# A minibinder against a Flavonifractor peptidoglycan binding-like domain-containing protein

Target sequence: MYDWTPIPPGGRSAALQPAQAMFLELSQVLNGPQPGPVDGRHSGTSIQNVLWLQRMLGQAQTGVLDGPLFFRLAHLHRLCRRCGGT

Starting binder: MKKKKSKESLEELLEIFEIRMKTFKPFLKNGKDDPENLKKLEKAFKKYKKEVIKELKEILEEEE

Structure prediction before any mutation:
């Protein structure tokens, strides 16, 4: 079970950096995710990317990155990396 | 016993495939406004499915 402290819009966490890196790579393969800094600050593009993912998954668009959403992001990233990473 | 390890590998492979399919399927509904994006994601999932089939065959060959 993922023990993850949710990161609301405006938050700051080192744990956000892996998600920001995944969104950066996804932005090179999929339309929707935007490239942004990998800095642990949940503002600007970071919020927009979480809102995009929530919209695509049919979830409430809170902008909050939590453990379940991070889990889904990681699997989406692994899926796209295996096929889009050439 | 190695049979137990092979069964656990099969169960893990199928569990991960199910999770990724559940992640992929909402995009088919919610991403209709960008058909090029859906095409890219479908290609990625199709390639992943081929990898799953290959791993499944390897597991079954170990059981033979």
């Amino acid at each position: 079970m993922y023990d993850w402290t949710p990161i609301p819009p405006g938050g700051r966490s080192a744990a956000l950096q892996p998600a920001q890196a995944m969104f950066l790579e996804l932005s090179q393969v999929l339309n929707g995710p935007q490239p942004g800094p990998v800095d642990g600050r949940h503002s600007g593009t970071s919020i927009q990317n979480v809102l995009w993912l929530q919209r695509m998954l049919g979830q409430a668009q809170t902008g909050v990155l939590d453990g379940p959403l991070f889990f889904r992001l990681a699997h989406l990233h692994r899926l796209c990396r295996r096929c889009g990473g050439t | 016993m190695k049979k137990k390890k092979s069964k656990e590998s099969l169960e893990e492979l199928l569990e991960i495939f199910e999770i990724r399919m559940k992640t992929f399927k909402p995009f088919l509904k919610n991403g209709k406004d960008d058909p090029e994006n859906l095409k890219k994601l479908e290609k990625a999932f199709k390639k992943y499915k081929k990898e799953v089939i290959k791993e499944l065959k390897e597991i079954l060959e170990e059981e033979e």

The site on this Flavonifractor protein combined a largely nonpolar helical surface, including W52, M56, L57, F71, H75, L76 and L79, with an edge at V29 to P33 that offered backbone hydrogen bonds. Several target arginines bordered it. The 64-residue binder met the site with two helices joined by a loop.

All structures and outcomes came from computation, and none was measured at the bench. Each variant was made from, and compared with, the best design up to that point, called the parent sequence.

## The helical surface and the edge around target N31

The first variant was T23->I + D34->M. Binder T23, in the first helix, had rested against target L76, while D34, in the binder's loop, had touched and hydrogen-bonded to target N31. The variant scored far below the parent sequence and yielded no reliable bound arrangement. Methionine could not have reproduced the aspartate's hydrogen bond, a possible cost, but the effects of the two substitutions could not be separated.

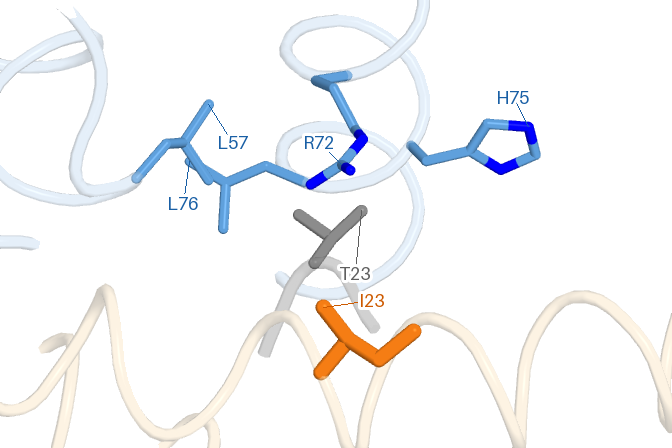
T23->I laid onto the parent pose near target L57, R72, H75 and L76, with the old side chain gray, the new one orange and target residues blue. These views use one predicted model apiece and draw its polar contacts as dashes; only those that persist from model to model count as bonds in the text.

In I19->V + N37->E + F45->Y, binder I19 had contacted target F71 and H75, and binder F45 target L79. Binder N37 had lain against target L30 and N31, bonding to the latter's backbone. The calculation strongly disfavored the combination. With the binder's placement uncertain, no particular contact could be blamed.

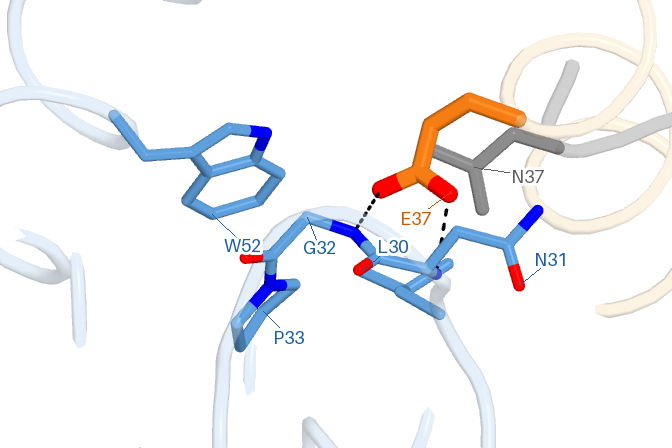
N37->E beside target L30, N31, G32, P33 and W52.

I16->N + N37->D + E51->N altered the same edge contact, along with binder I16, which had grazed target H75, and binder E51, which had formed a salt bridge with target R82. This variant outperformed the starting design in silico and became the parent sequence. Binder D37 kept the asparagine's contacts and added a hydrogen bond to the backbone of target G32. Nearby, binder E36 gained a bond to target N31, and binder K40 settled against target L30. Binder N16 packed against target H75, although the salt bridge disappeared and binder F27 parted from target L57. A short carboxylate may have suited the backbone amides of the target loop, but its contribution was not isolated.

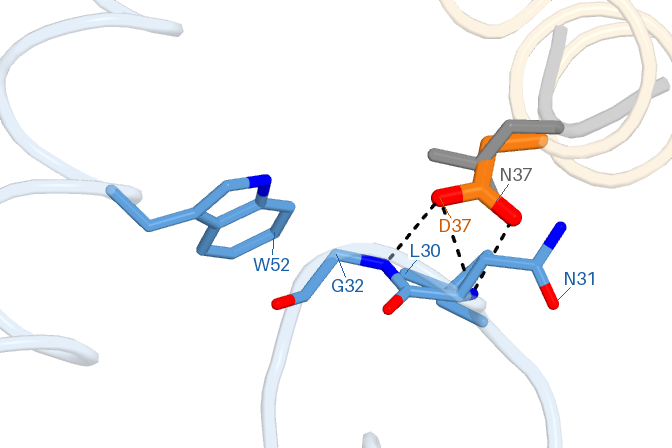
N37->D with target L30, N31, G32 and W52.

D37->A + K47->R replaced that backbone-bonding aspartate and a binder lysine that had only brushed target C83. The pair scored far below the parent sequence. Binder A37 retained only the contact with target L30, and binder E36 and K40 lost their hydrogen bonds to the edge. Binder R47 lay close to the likewise positive target R82. Both a thinner polar network and charge repulsion were plausible causes.

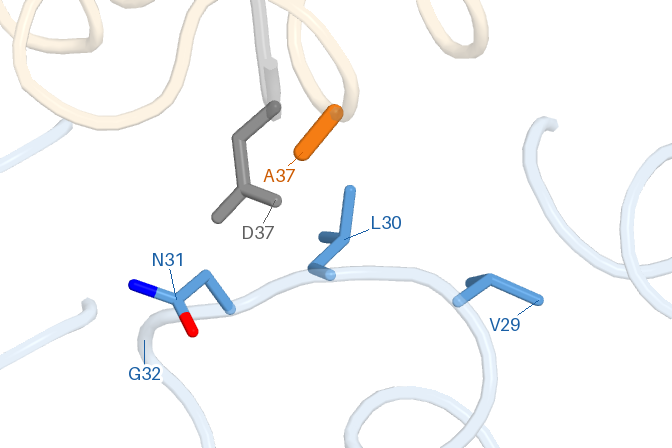
D37->A facing target V29, L30, N31 and G32.

## The first helix near target L57

Before K22->G + T23->I, binder K22 had made a backbone hydrogen bond to target R72, and binder T23 had touched target L76. The calculation favored this variant, and both substitutions were carried forward. Binder G22 made no lasting contact, but I23 reached target L57, R72, H75 and L76, and binder F27 regained target L57. Isoleucine kept threonine's branched shape while presenting only hydrocarbon, which probably suited this leucine-lined patch. The earlier poor result with T23->I thus seemed to reflect its companion substitution or the different background.

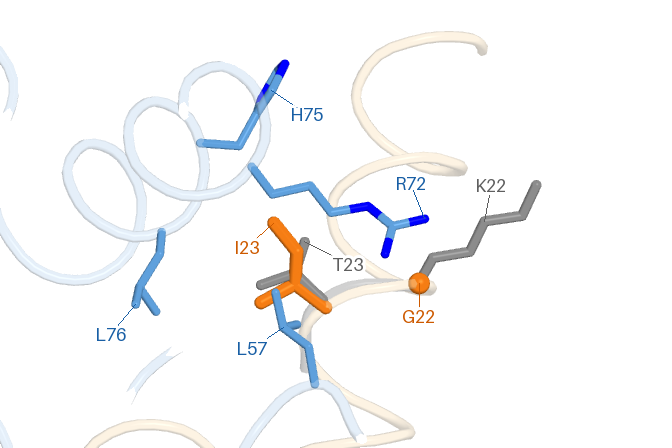
K22->G + T23->I among target L57, R72, H75 and L76.

The single substitution P26->G removed a binder proline that had leaned on target L57. It scored above the parent sequence and was retained. Binder G26 only skimmed target M56, and binder F27 again lost target L57, while binder A44, on the other helix, gained target L79. Since glycine offered so little contact itself, removing the rigid ring may have let the helices seat more comfortably.

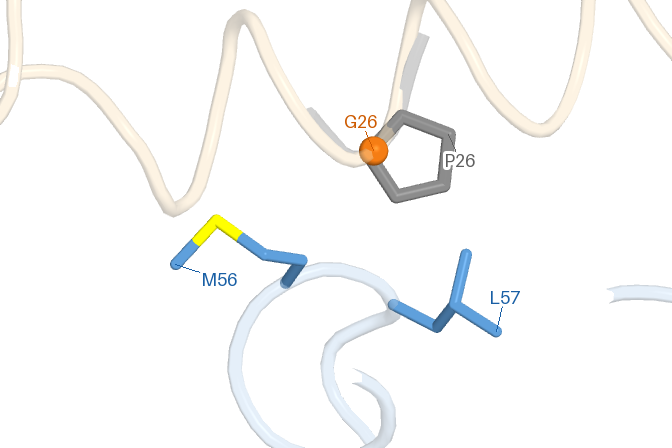
P26->G next to target M56 and L57.

## Both helices and the surface around target L76 and L79

K47->I + L56->A changed two residues of the binder's second helix, neither in sustained contact with the target. The variant scored about level with the parent sequence, which was kept. The new side chains also stayed clear of the target, probably explaining the indifference.

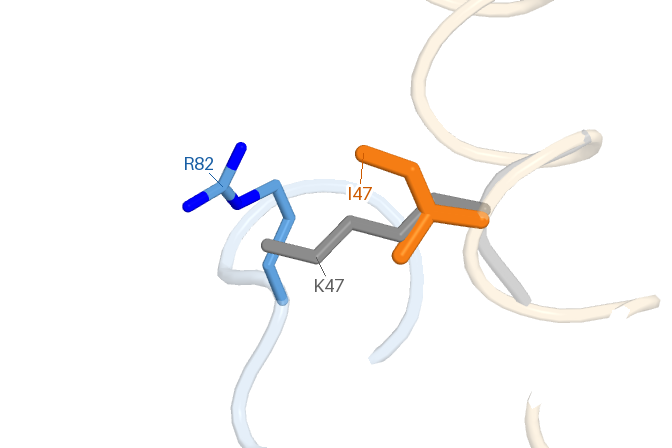
K47->I shown with target R82.

I23->Y + A44->V enlarged two binder side chains, the first nestled among target L57, R72, H75 and L76, the second against target L79. The variant underperformed in silico by a wide margin. Binder V44 added target C83, but binder Y23 lost target L57 and L76. Despite some gains elsewhere, binder F27 left target W52, and binder N30 lost its bond to the backbone of target M56. Extra bulk at either position may have disturbed a close fit.

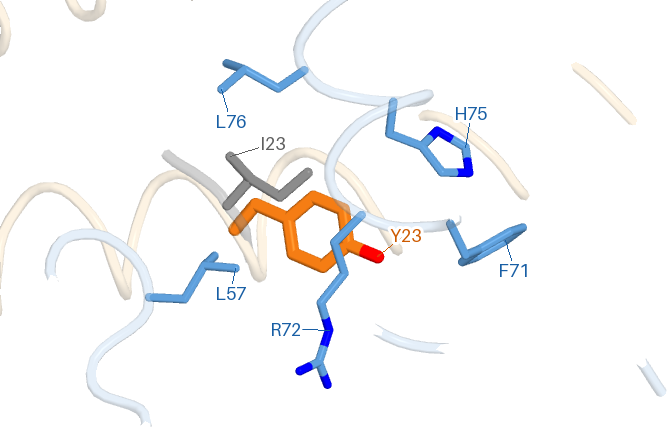
I23->Y amid target L57, F71, R72, H75 and L76.

Next came F27->H + D33->N + F45->N. Binder F27 had packed against target W52, M56 and L76, binder D33 had paired with target R55, and binder F45 had touched target L79. The calculation heavily disfavored the variant and found no dependable pose. Making two hydrophobic contacts polar while neutralizing a salt bridge plausibly removed too much support at once.

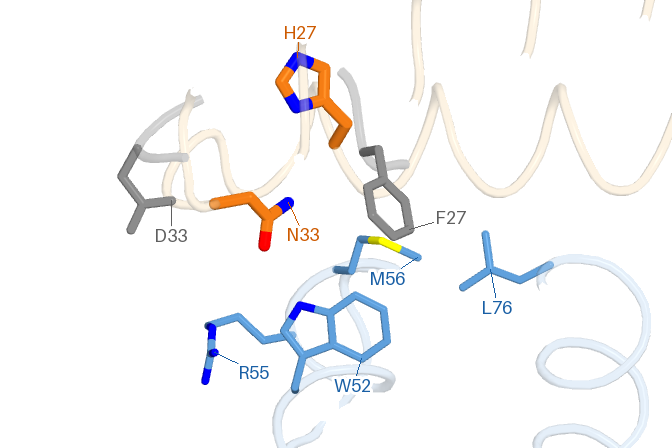
F27->H + D33->N with target W52, R55, M56 and L76.

R20->E + E55->N reversed one binder charge and removed another. Binder R20 had hydrogen-bonded to target H75 and the backbone of target T86, while sitting near the positive target R78. Binder E55 had touched target T86. The variant scored far below the parent sequence. Binder E20 kept target H75 and even formed a salt bridge with target R82, but both contacts with target T86 vanished, and binder F45 lost target L79. Better charge pairing apparently did not repay those losses.

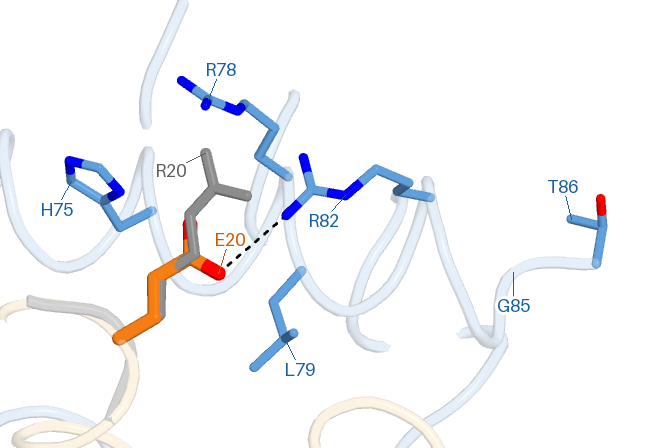
R20->E near target H75, R78, L79, R82 and T86.

I19->W + D37->F placed aromatic rings where binder I19 had met target F71 and H75, and where binder D37 had bonded to the backbone of target N31 and G32. It greatly underperformed in silico, and the binder could not be placed with confidence. Crowding by tryptophan, phenylalanine's inability to make those bonds, or both could have been responsible.

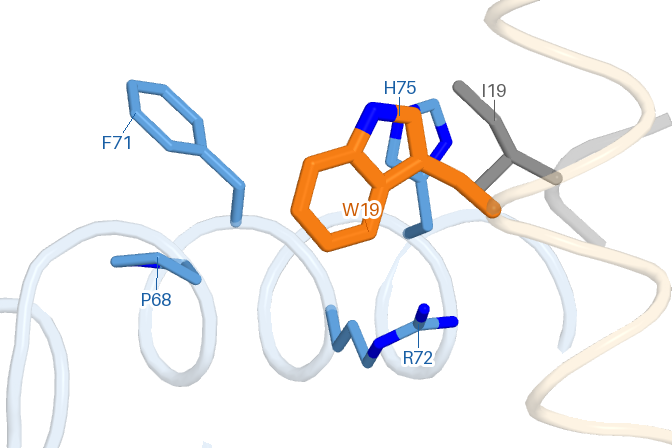
I19->W beside target P68, F71, R72 and H75.

In K40->E + F45->Q, binder K40 had bonded to the backbone of target V29 and lain along target L30, while binder F45 had contacted target L79. The calculation strongly disfavored the pair, leaving the bound geometry unresolved. Glutamate could not donate a hydrogen bond to a backbone carbonyl as lysine could, and glutamine was a more polar neighbor for leucine, so either might have contributed.

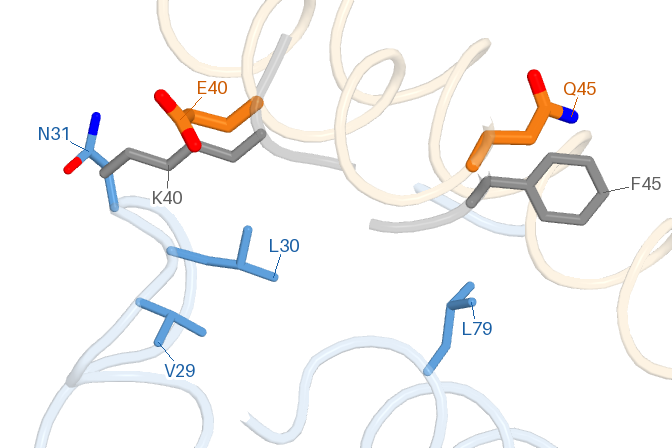
K40->E + F45->Q laid onto the parent pose, with target V29, L30, N31 and L79.

## The binder's connecting loop

G31->F added a ring at a binder loop position that had scarcely reached target M56. It scored far below the parent sequence. Binder F31 packed against target W52 and M56, but binder I23 lost target L57 and L76, and binder A44 lost target L79. The local gain seemed to come at the expense of helix packing, perhaps because the loop needed glycine's small size or backbone freedom.

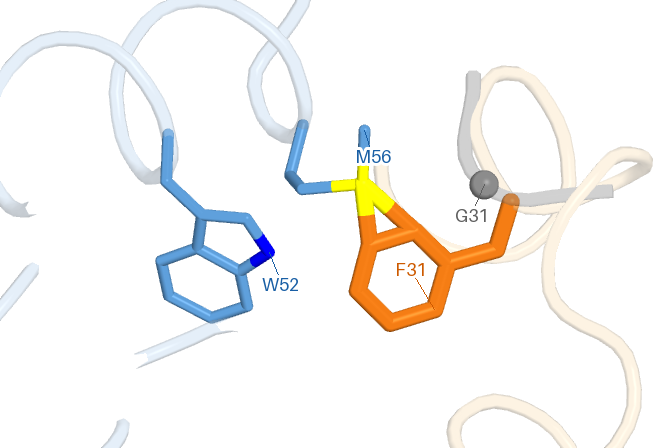
G31->F with target W52 and M56.

D34->E + E36->K changed binder D34, by then only lightly touching target N31 and G32, and binder E36, which had hydrogen-bonded to target N31. The calculation showed no clear preference, so the parent sequence stood. Binder E34 gained a hydrogen bond to target W52 and a salt bridge with target R55, whereas binder K36 merely grazed target N31. Gain and loss may have canceled.

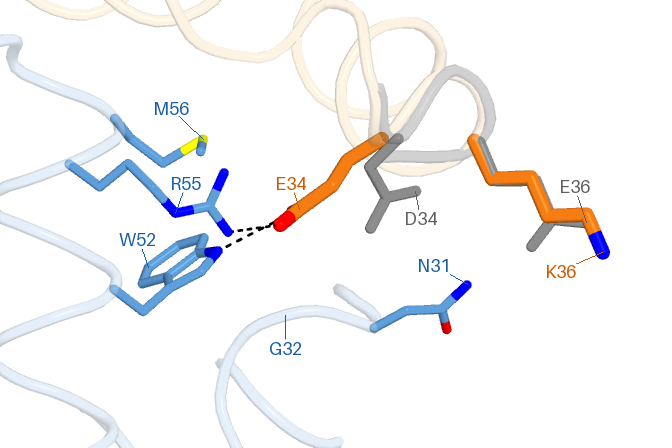
D34->E + E36->K near target N31, G32, W52, R55 and M56.

## Helix contacts across the site

E36->V + Y48->P replaced the same binder partner of target N31 and a binder tyrosine that had rested on target L79. The variant underperformed markedly in silico. Neither new residue kept a steady contact, and the binder adopted a different pose. Beyond the lost interactions, proline may have distorted the second helix by interrupting its backbone hydrogen bonds.

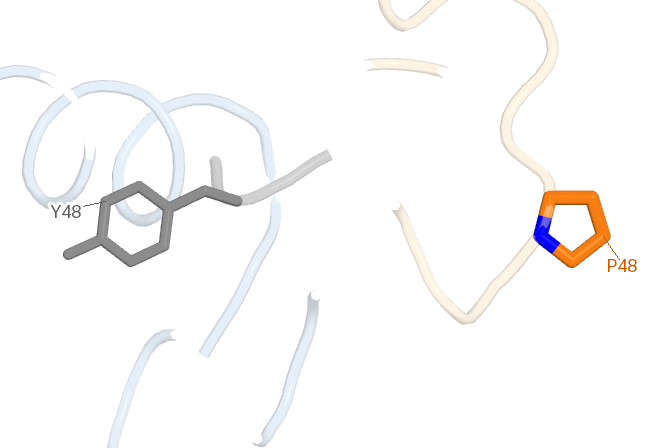
Y48->P with the old binder laid onto the new pose and no target residue close enough to draw.

G31->V + K40->M exchanged the binder glycine that had brushed target M56 and the binder lysine that had engaged target V29 and L30. This pair was sharply disfavored by the calculation. Binder V31 made no persistent contact, and binder M40 kept target L30 but lost the bond to target V29. As in earlier variants at these positions, losing the glycine or the hydrogen-bond donor could have mattered.

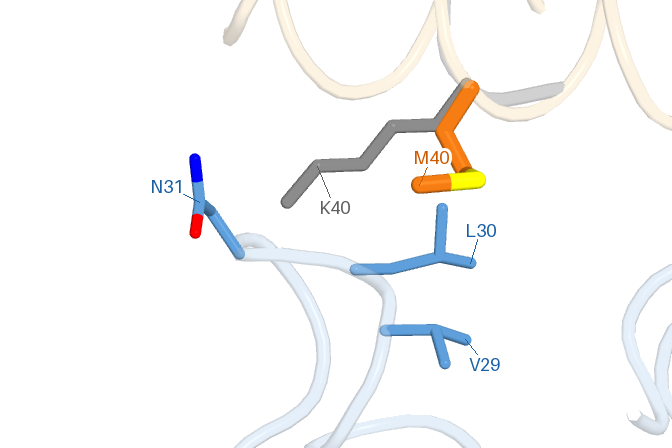
K40->M alongside target V29, L30 and N31.

I19->V shortened by one carbon the binder side chain lying against target F71 and H75. It scored about the same as the parent sequence and was not adopted. Valine kept both contacts, suggesting that the extra carbon was dispensable and that the earlier triple containing it had suffered mainly from N37->E, F45->Y or both.

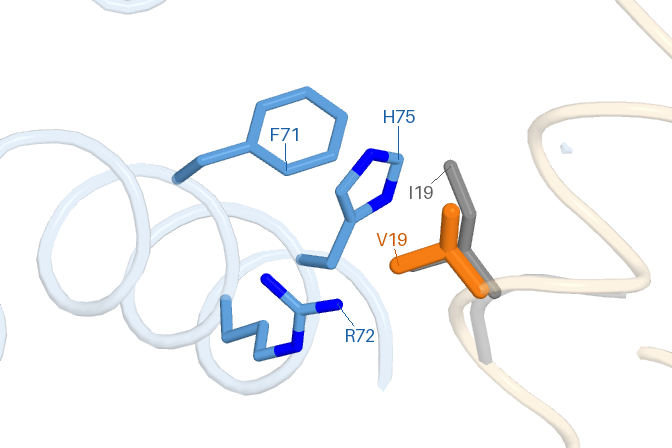
I19->V with target F71, R72 and H75.

## The whole interface

The best design carried I16->N + K22->G + T23->I + P26->G + N37->D + E51->N. It scored far above the starting binder, and its interface was predicted with confidence.

Final binder: MKKKKSKESLEELLENFEIRMGIFKGFLKNGKDDPEDLKKLEKAFKKYKKNVIKELKEILEEEE

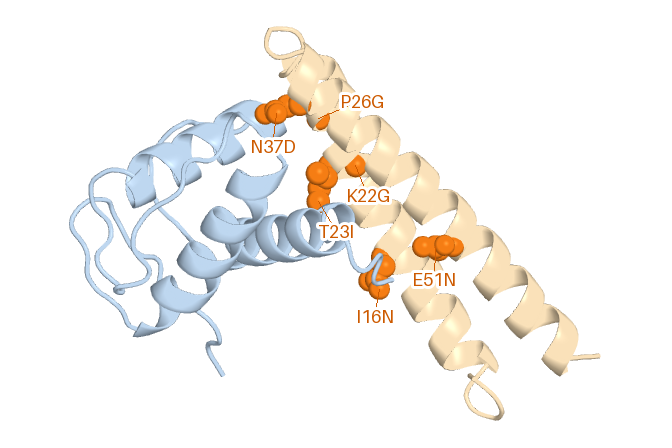
The final complex, with the target pale blue, the binder pale orange and side chains that differ from the start as orange spheres.

The predictions favored a nonpolar center on the binder: isoleucine at 23 against target L57 and L76, isoleucine or valine at 19, and phenylalanine at 27 against target W52 and M56. Binder L41, A44, F45 and Y48 gathered around target L79. At the margins, the preferred design bonded to the target's backbone through binder R20, N30, D37 and K40, and paired binder D33 with target R55. Glycine was favored over proline at binder position 26 and over phenylalanine at 31.

Most warnings came from combined substitutions and were therefore less certain individually. On the binder, the predictions argued against large rings at 19 or 23, polar replacements at 27 or 45, proline at 48, and giving up the backbone hydrogen bonds made from 20, 37 or 40.